Tuning a minibinder against a bacterial hydrolase

The starting design is a 63-residue minibinder with three helices, modelled against a mostly helical surface of L-2-amino-thiazoline-4-carboxylic acid hydrolase from Bacillota.

Target: MSKQEVSEITKAYRAAIADRATWFYLLLQAAEEKGVNTDELAQKAIWQFGVEKGKRLGEIKNAADFAAALQSGYGCGAFAMEALEVSPTASRLRFHHCELVETWRKRGLSEKEVSRLCRLARWGDLGMVSNFTGMTLEFPSVIADGDDYCELCVRYEEN

Starting design: SLDDDDDSEEFKKVAKMFVFGGNPDGDNTYDMTIPEKKEYLKKKYPNLTEKQINRIAYIQVFV

A model of the two together, with the target as the first chain:
């Protein structure tokens, strides 16, 4: 896949994501030095963060609405999203870029730590989905685990 | 395309402000729901199109 030039606004959004990724890693590292169970700490905090974001989305009726919200604004450019399927019962998005992972790799973190941080960060997506009864989220592929892209699968079951 | 920016200088300025957690005139926009943020933007920036407003309103929805 050839490299695609992104807009100044998308670059700024990725820079903001990089700052968040850095704060996350450094805060976890400091907490570990104090003996904190940082997996548990991060899961709780990031899940709550996602819940709050989901509450602010307005009306989300199904998997298509959720996928559209993720692709809106600058998320599509920031993660280089590709929509494979968008429907009320199932949506599949591929992310060809993850600035969280890029940031951690550039800092020299091991692939094991990158995978761990990404797993913890995904609690935010799960928290967001938790606002919508009948909606579930899965990650069949993940850049942080060595895959070429992330794939995010949203399913919605009426009734 | 991966990214579809408008050429408007006003749009770019407002979008960058919201990327950095902007609070126009000290207004608390971060805690607004998406519908509230759209109405805020329509009133604050009447020259922006509906498409431009939607793009700004959804900044930082996904992490």
């Amino acid at each position: 896949m050839s490299k695609q030039e992104v807009s100044e606004i998308t670059k700024a959004y990725r820079a903001a994501i990089a700052d968040r990724a850095t704060w996350f890693y450094l805060l976890l590292q400091a907490a570990e030095e104090k003996g904190v169970n940082t997996d548990e700490l991060a899961q709780k905090a990031i899940w709550q963060f996602g819940v709050e974001k989901g509450k602010r989305l307005g009306e989300i009726k199904n998997a298509a609405d959720f996928a559209a919200a993720l692709q809106s604004g600058y998320g599509c450019g920031a993660f280089a999203m590709e929509a494979l399927e968008v429907s009320p019962t199932a949506s599949r998005l591929r992310f060809h870029h993850c600035e969280l992972v890029e940031t951690w790799r550039k800092r020299g973190l091991s692939e094991k730590e990158v995978s761990r941080l990404c797993r913890l960060a995904r609690w935010g997506d799960l928290g967001m989905v938790s606002n919508f009864t009948g909606m579930t989220l899965e990650f069949p592929s993940v850049i942080a685990d060595g895959d070429d892209y992330c794939e995010l699968c949203v399913r919605y079951e009426e009734n | 395309s991966l990214d579809d920016d408008d050429d408007s200088e006003e749009f770019k300025k407002v979008a960058k402000m919201f990327v950095f957690g902007g609070n126009p005139d000290g207004d608390n926009t971060y805690d607004m729901t998406i519908p509230e943020k759209k109405e805020y933007l329509k009133k604050k920036y009447p020259n922006l199109t509906e498409k431009q407003i939607n793009r700004i309103a959804y900044i930082q929805v996904f992490v």

The binder's first helix lies along target residues E8, I9, A12 and Y13. Its second helix begins beside target R56 and L57, and its third rests against target A69 and S72 to Y74. The binder's tail reaches a largely nonpolar patch that includes target L70, F79 and F95.

Every structure here is computed, and every effect on binding is a prediction drawn from the modelled interface, with nothing measured. Each mutant is made from, and compared with, the best design so far, called the working design.

Should the M32D, I34L, Q60M mutant bind worse than the starting design?

Result: Yes, it is predicted to bind worse. Originally, binder I34 touches target L57 and shares a backbone hydrogen bond with R56, which binder M32 only grazes. Binder Q60 bonds through its backbone to target Y13 and K53. The mutant cannot be placed reliably, and no single mutation can be blamed.

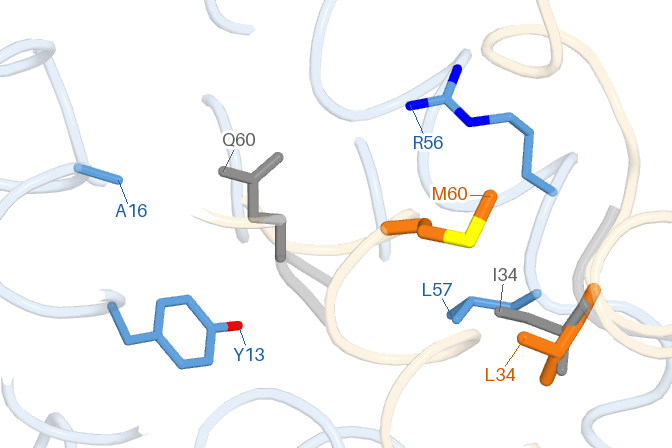
Binder I34L and Q60M near target Y13, R56 and L57, with old side chains in gray, new ones in orange and target residues in blue. Dashes in these pictures mark polar contacts in a single prediction; the text follows the consensus of the predictions, so the two can differ.

What do A15V, K16N and F62V do to binding?

Result: Predicted binding weakens. Binder A15 sits against target I9, binder K16 forms a salt bridge with target E8, and binder F62 occupies the nonpolar patch. The new contacts are uncertain, but asparagine lacks lysine's charge and valine has far less reach than phenylalanine, so either loss could matter.

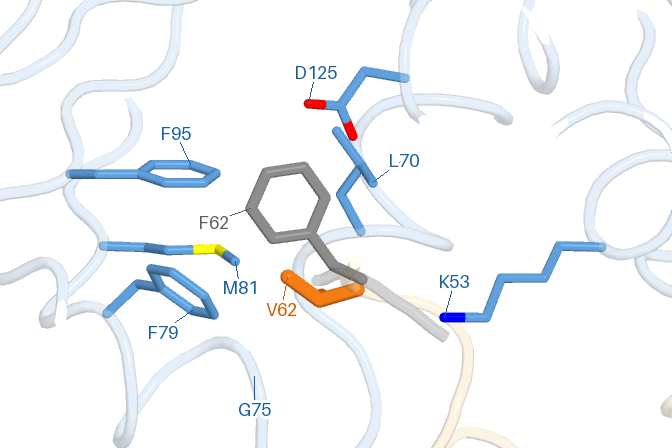
Binder F62V among target L70, F79, M81 and F95.

How does binding shift, if at all, with A15E?

Result: It shifts downward in the prediction. Binder A15 offers a small methyl group to target I9. No dependable arrangement emerges with glutamate, whose length and charge probably suit this close, greasy contact poorly.

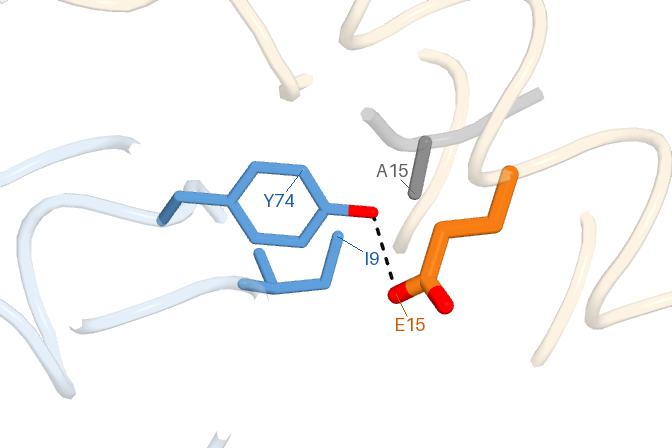
Binder A15E beside target I9 and Y74.

True or false: the N54M, Q60S, F62V mutant and the working design bind about equally?

Result: False, the mutant is expected to bind worse. Binder N54 only brushes target G73, whereas binder Q60 and F62 both hydrogen bond to target Y13. The mutant's placement is unresolved. F62V again accompanies a loss, which makes it a suspect, though its effect is not isolated.

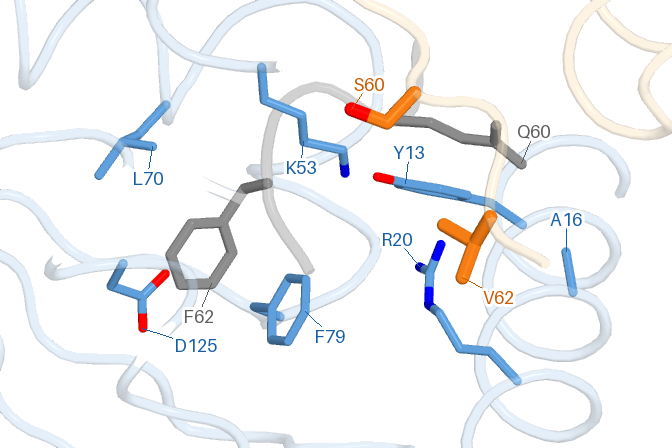
Binder F62V and Q60S, laid onto the earlier design's pose, near target Y13, K53, L70 and F79.

How does the V19L, R55Q, Y58W mutant compare with the working design?

Result: It probably underperforms. Binder V19 nestles against target A12 and Y13, and binder Y58 against target A69 and S72. Binder R55 lies on target Y74 and bonds to the backbone of G73. With these sites changed together and no trustworthy model of the complex, the cause stays open.

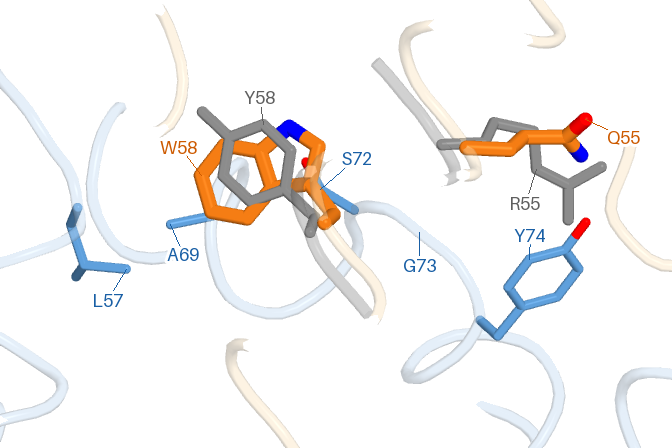
Binder Y58W and R55Q near target A69, S72, G73 and Y74.

Does I34Y cost anything in binding?

Result: Yes, binding is predicted to drop. Binder I34 rests on target L57 while its backbone pairs with that of target R56. The tyrosine mutant finds no convincing fit. Its bulky ring may hinder the close approach that the backbones need.

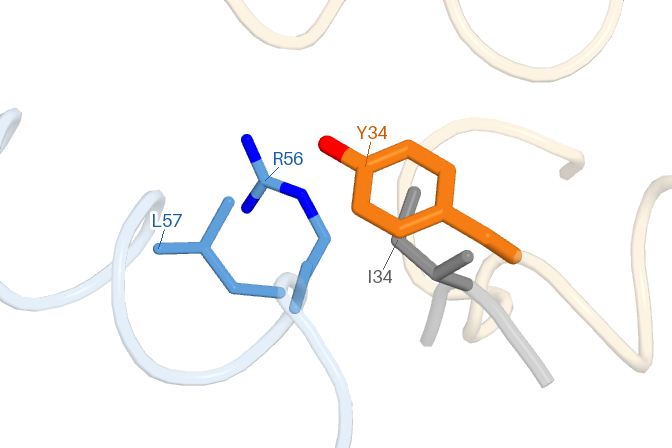
Binder I34Y beside target R56 and L57.

Should the Q60G mutant bind worse than the working design?

Result: No, it is predicted to bind better. Glycine gives up the packing of binder Q60 on target Y13 but keeps the backbone hydrogen bonds to target Y13 and K53. Nearby, binder V61 gains contact with target A69, and binder F62 with target M81. Glycine permits backbone angles that other residues resist, which may let the tail settle more snugly. Q60G is carried forward.

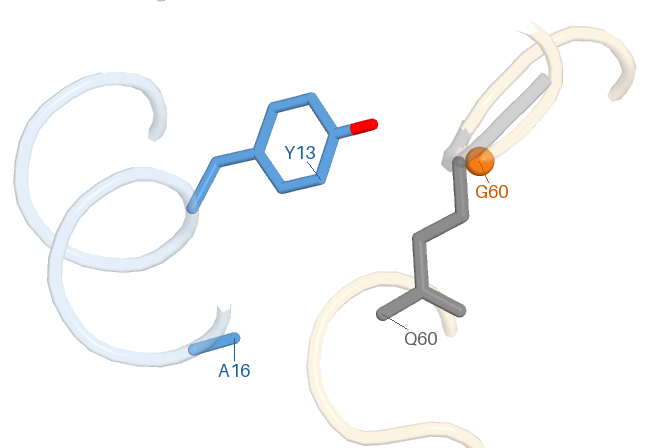
Binder Q60G beside target Y13 and A16.

What consequence do A15T, M32W and I59W have?

Result: Computed binding becomes much weaker. Binder A15 touches target I9, binder I59 touches target Y74, and binder M32 skims target R56. Every replacement is larger, so crowding is plausible, but the modelled complex is too uncertain to show where.

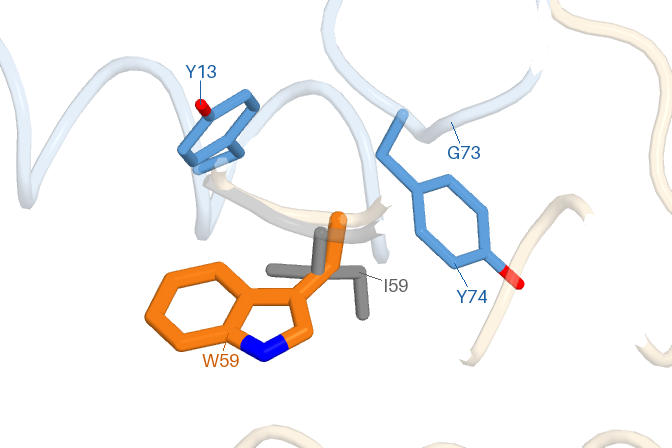
Binder I59W near target Y13, G73 and Y74.

Which way, if any, does R55H move binding?

Result: Predicted binding moves sharply downward. In the current working design, binder R55 lies against target Y74. The mutant has no reliable docking position. Histidine is shorter, stiffer and usually uncharged, so it may be unable to stretch along the tyrosine ring as arginine can.

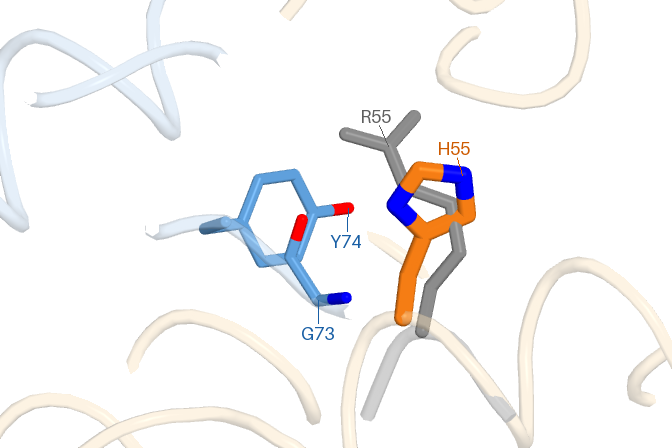
Binder R55H beside target G73 and Y74.

True or false: V19L leaves binding about the same?

Result: False, modelled binding is worse. Binder V19 fits against target A12 and Y13, and where leucine would sit is unclear. Both residues are hydrophobic, so shape is the likely issue: valine branches right next to the backbone, and leucine one carbon farther out.

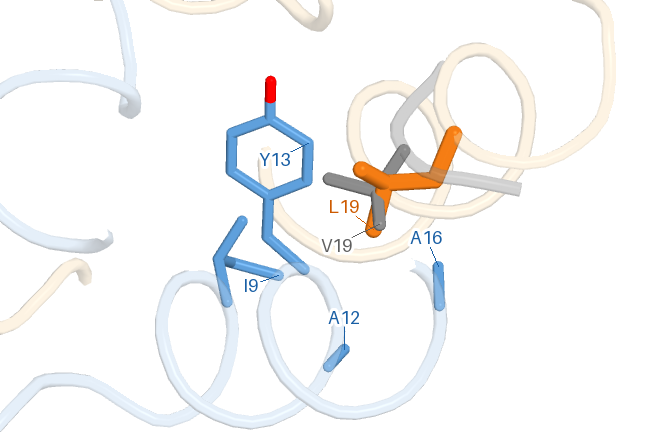
Binder V19L near target I9, A12, Y13 and A16.

How does Y30D fare against the working design?

Result: It probably underperforms by a wide margin. Binder Y30 makes only glancing contact with target F49 and R56, and the mutant cannot be positioned with confidence. Such light contacts do not explain so large a loss.

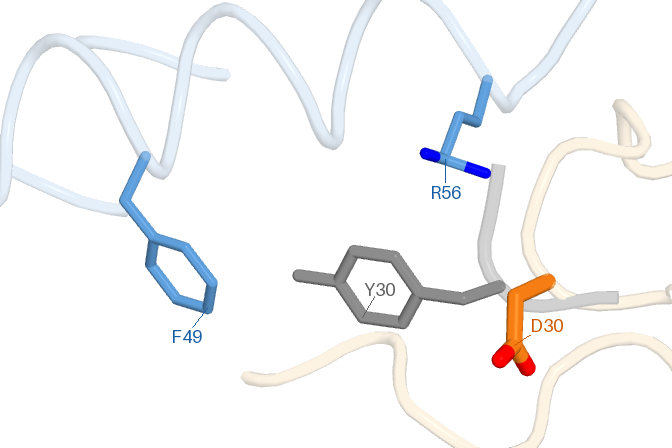
Binder Y30D near target F49 and R56.

Is there a binding cost to Y30M?

Result: Yes, a loss is predicted. Binder Y30 again gives up its place at the edge of target F49 and R56, and no clear bound structure results. Methionine does less harm than aspartate, suggesting that nonpolar bulk helps here, perhaps by supporting the binder's own loop.

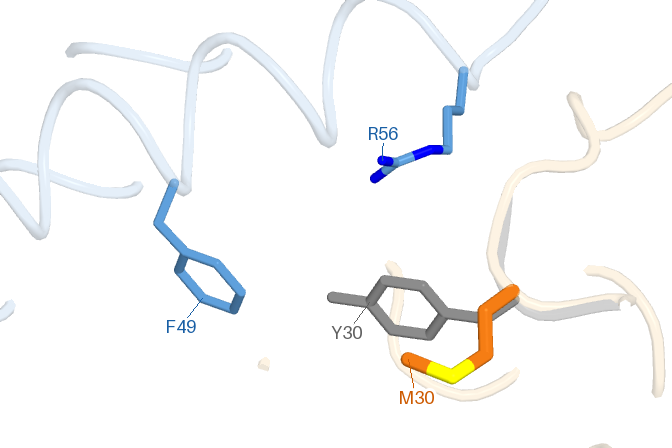
Binder Y30M near target F49 and R56.

Should the D6E, V19I, N54H mutant bind worse than the working design?

Result: No, it is expected to bind better. Binder D6 has no consistent partner, but the longer E6 hydrogen bonds to target S7 and Y74 and presses against I9 and Y74. Binder I19 keeps valine's contacts with target A12 and Y13, along with its branching next to the backbone. Binder H54 replaces a faint touch on target G73 with a hydrogen bond to S72, and binder K12 gains a salt bridge to target E8. The credit cannot be divided, and all three mutations join the working design.

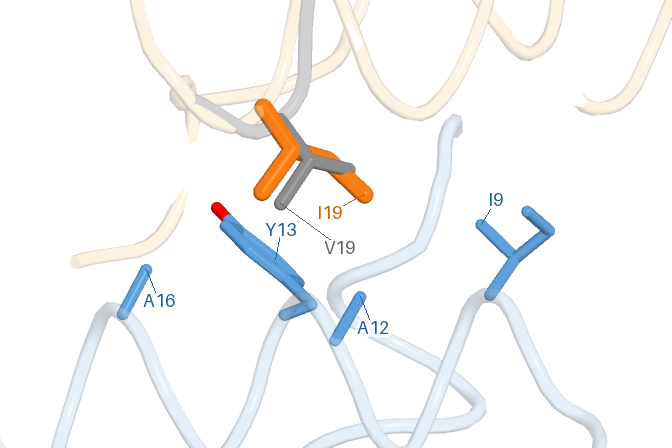
Binder V19I near target I9, A12, Y13 and A16.

What does Y40W do to binding?

Result: Predicted binding becomes much stronger. Neither residue at this position in the binder's second helix keeps contact with the target. The gains appear elsewhere: binder L2 meets target E5, binder D3 hydrogen bonds to target Y74, and binder E6 bonds to the backbone of target E8. The larger ring may adjust the binder's own packing, though the contacts do not show how. Y40W is carried forward.

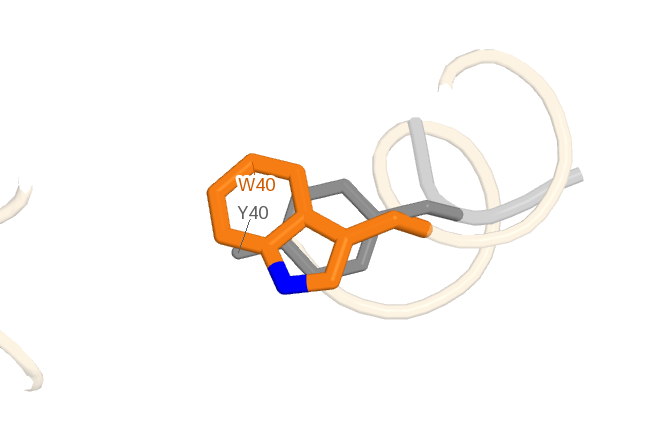
Binder Y40W, with no target residue close enough to be drawn.

How does binding shift, if at all, with F62M?

Result: It shifts far downward in the prediction. Binder M62 touches target L70, F79, M81 and F95 just as F62 does, but its backbone bond to target Y13 is gone. Binder L2 also loses target E5, and binder E6 loses its bonds to the backbone of target E8 and I9. New contacts from binder V63 to target F49 and K53 do not compensate. A rigid ring may hold the whole binder in register better than a flexible chain does.

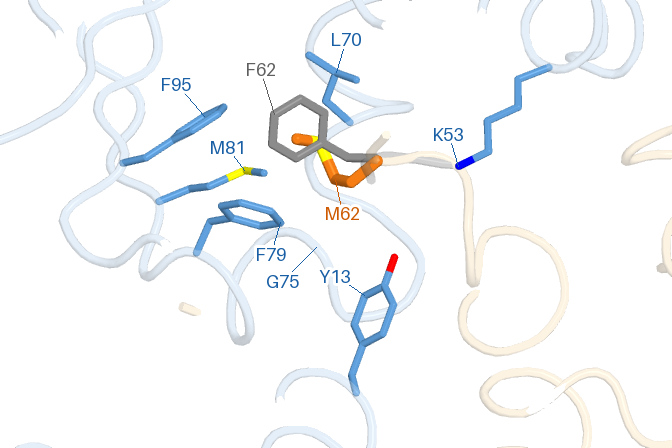
Binder F62M among target Y13, L70, F79, M81 and F95.

True or false: the E6D, I19L, Y58Q mutant binds about as well as the working design?

Result: False, it is predicted to bind far worse. Binder E6 hydrogen bonds to target S7, E8, I9 and Y74, binder I19 meets target A12 and Y13, and binder Y58 covers target A69 and S72. The mutant's contacts cannot be read reliably. A shorter acid, a moved branch point and a missing ring could each contribute.

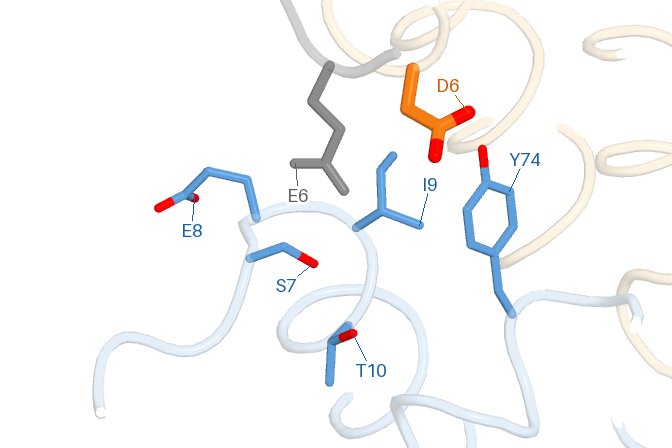
Binder E6D near target S7, E8, I9 and Y74.

How does the E6D, R55Q, V61L mutant compare with the working design?

Result: It probably underperforms badly. Binder D6 holds none of glutamate's contacts, and binder Q55 trades arginine's grip on target Y74 for a bond to the backbone of G73. Binder L61 keeps valine's contacts and adds target M128. Among other shifts, binder D3 moves from target Y74 to T10, and binder L2 leaves target E5. The losses around target Y74 are a plausible cause, although no mutation is isolated.

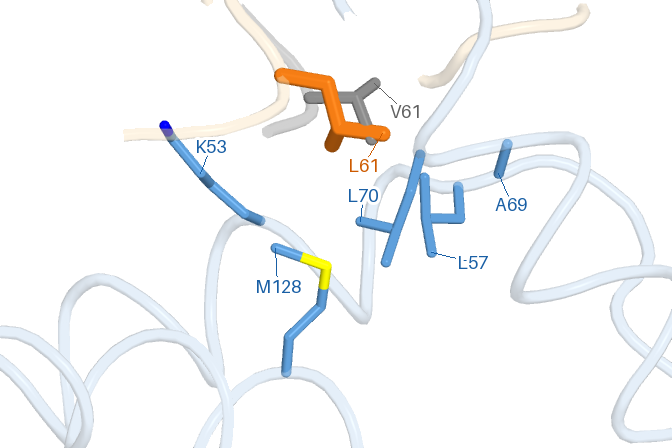
Binder V61L among target K53, L57, A69 and M128.

Does R55V cost anything in binding?

Result: Yes, the computed loss is large. Binder V55 touches target G73 and Y74, but its side chain cannot make arginine's hydrogen bond to Y74. Binder E6 gains packing on that tyrosine while losing its bond to the backbone of target E8, and binder L2 and D3 let go of target E5 and Y74, respectively. Taken with the histidine and glutamine mutants, this suggests that the site needs arginine's combination of reach and a charged, hydrogen-bonding tip.

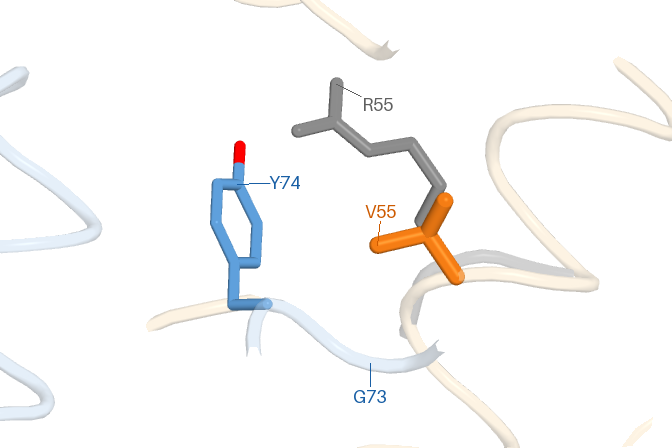
Binder R55V beside target G73 and Y74.

The best design overall carries D6E, V19I, Y40W, N54H and Q60G. It is predicted to bind far better than the starting design, and its interface is modelled with confidence.

Final design: SLDDDEDSEEFKKVAKMFIFGGNPDGDNTYDMTIPEKKEWLKKKYPNLTEKQIHRIAYIGVFV

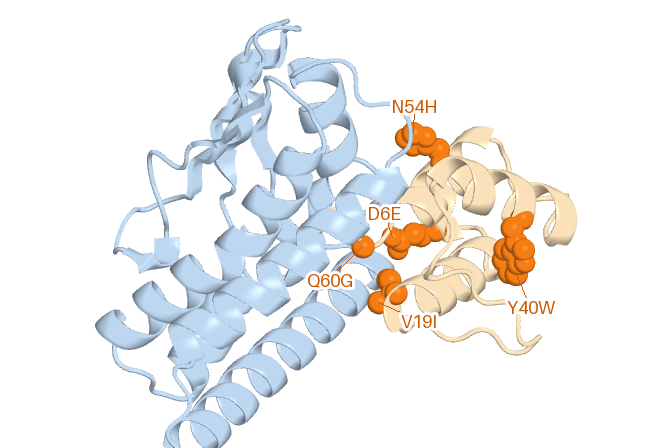
The whole final complex, with the target in pale blue, the binder in pale orange and the side chains that differ from the start as orange spheres.

For this target, the predictions favor a binder tail with phenylalanine at 62, seated against target L70, F79, M81 and F95, and glycine at 60, whose backbone bonds to target Y13. They also favor surrounding target Y74 with hydrogen-bonding partners, most clearly arginine at binder position 55. Glutamate at binder position 6 reaches the same tyrosine, and histidine at 54 reaches target S72, though the evidence for both comes only from combined mutations.

Along the binder's first helix, the favored pattern is a small alanine at 15 against target I9, isoleucine or valine at 19 against target A12 and Y13, and lysines at 12 and 16 facing target E8. Elsewhere on the binder, the predictions prefer isoleucine at 34 beside target L57, tyrosine at 30 beside target R56, and tryptophan at 40, even though it lies away from the interface.

The binder changes they most clearly advise against are acids at 15 or 30, leucine at 19, tyrosine at 34, shorter side chains at 55, and methionine in place of the aromatic ring at 30 or 62.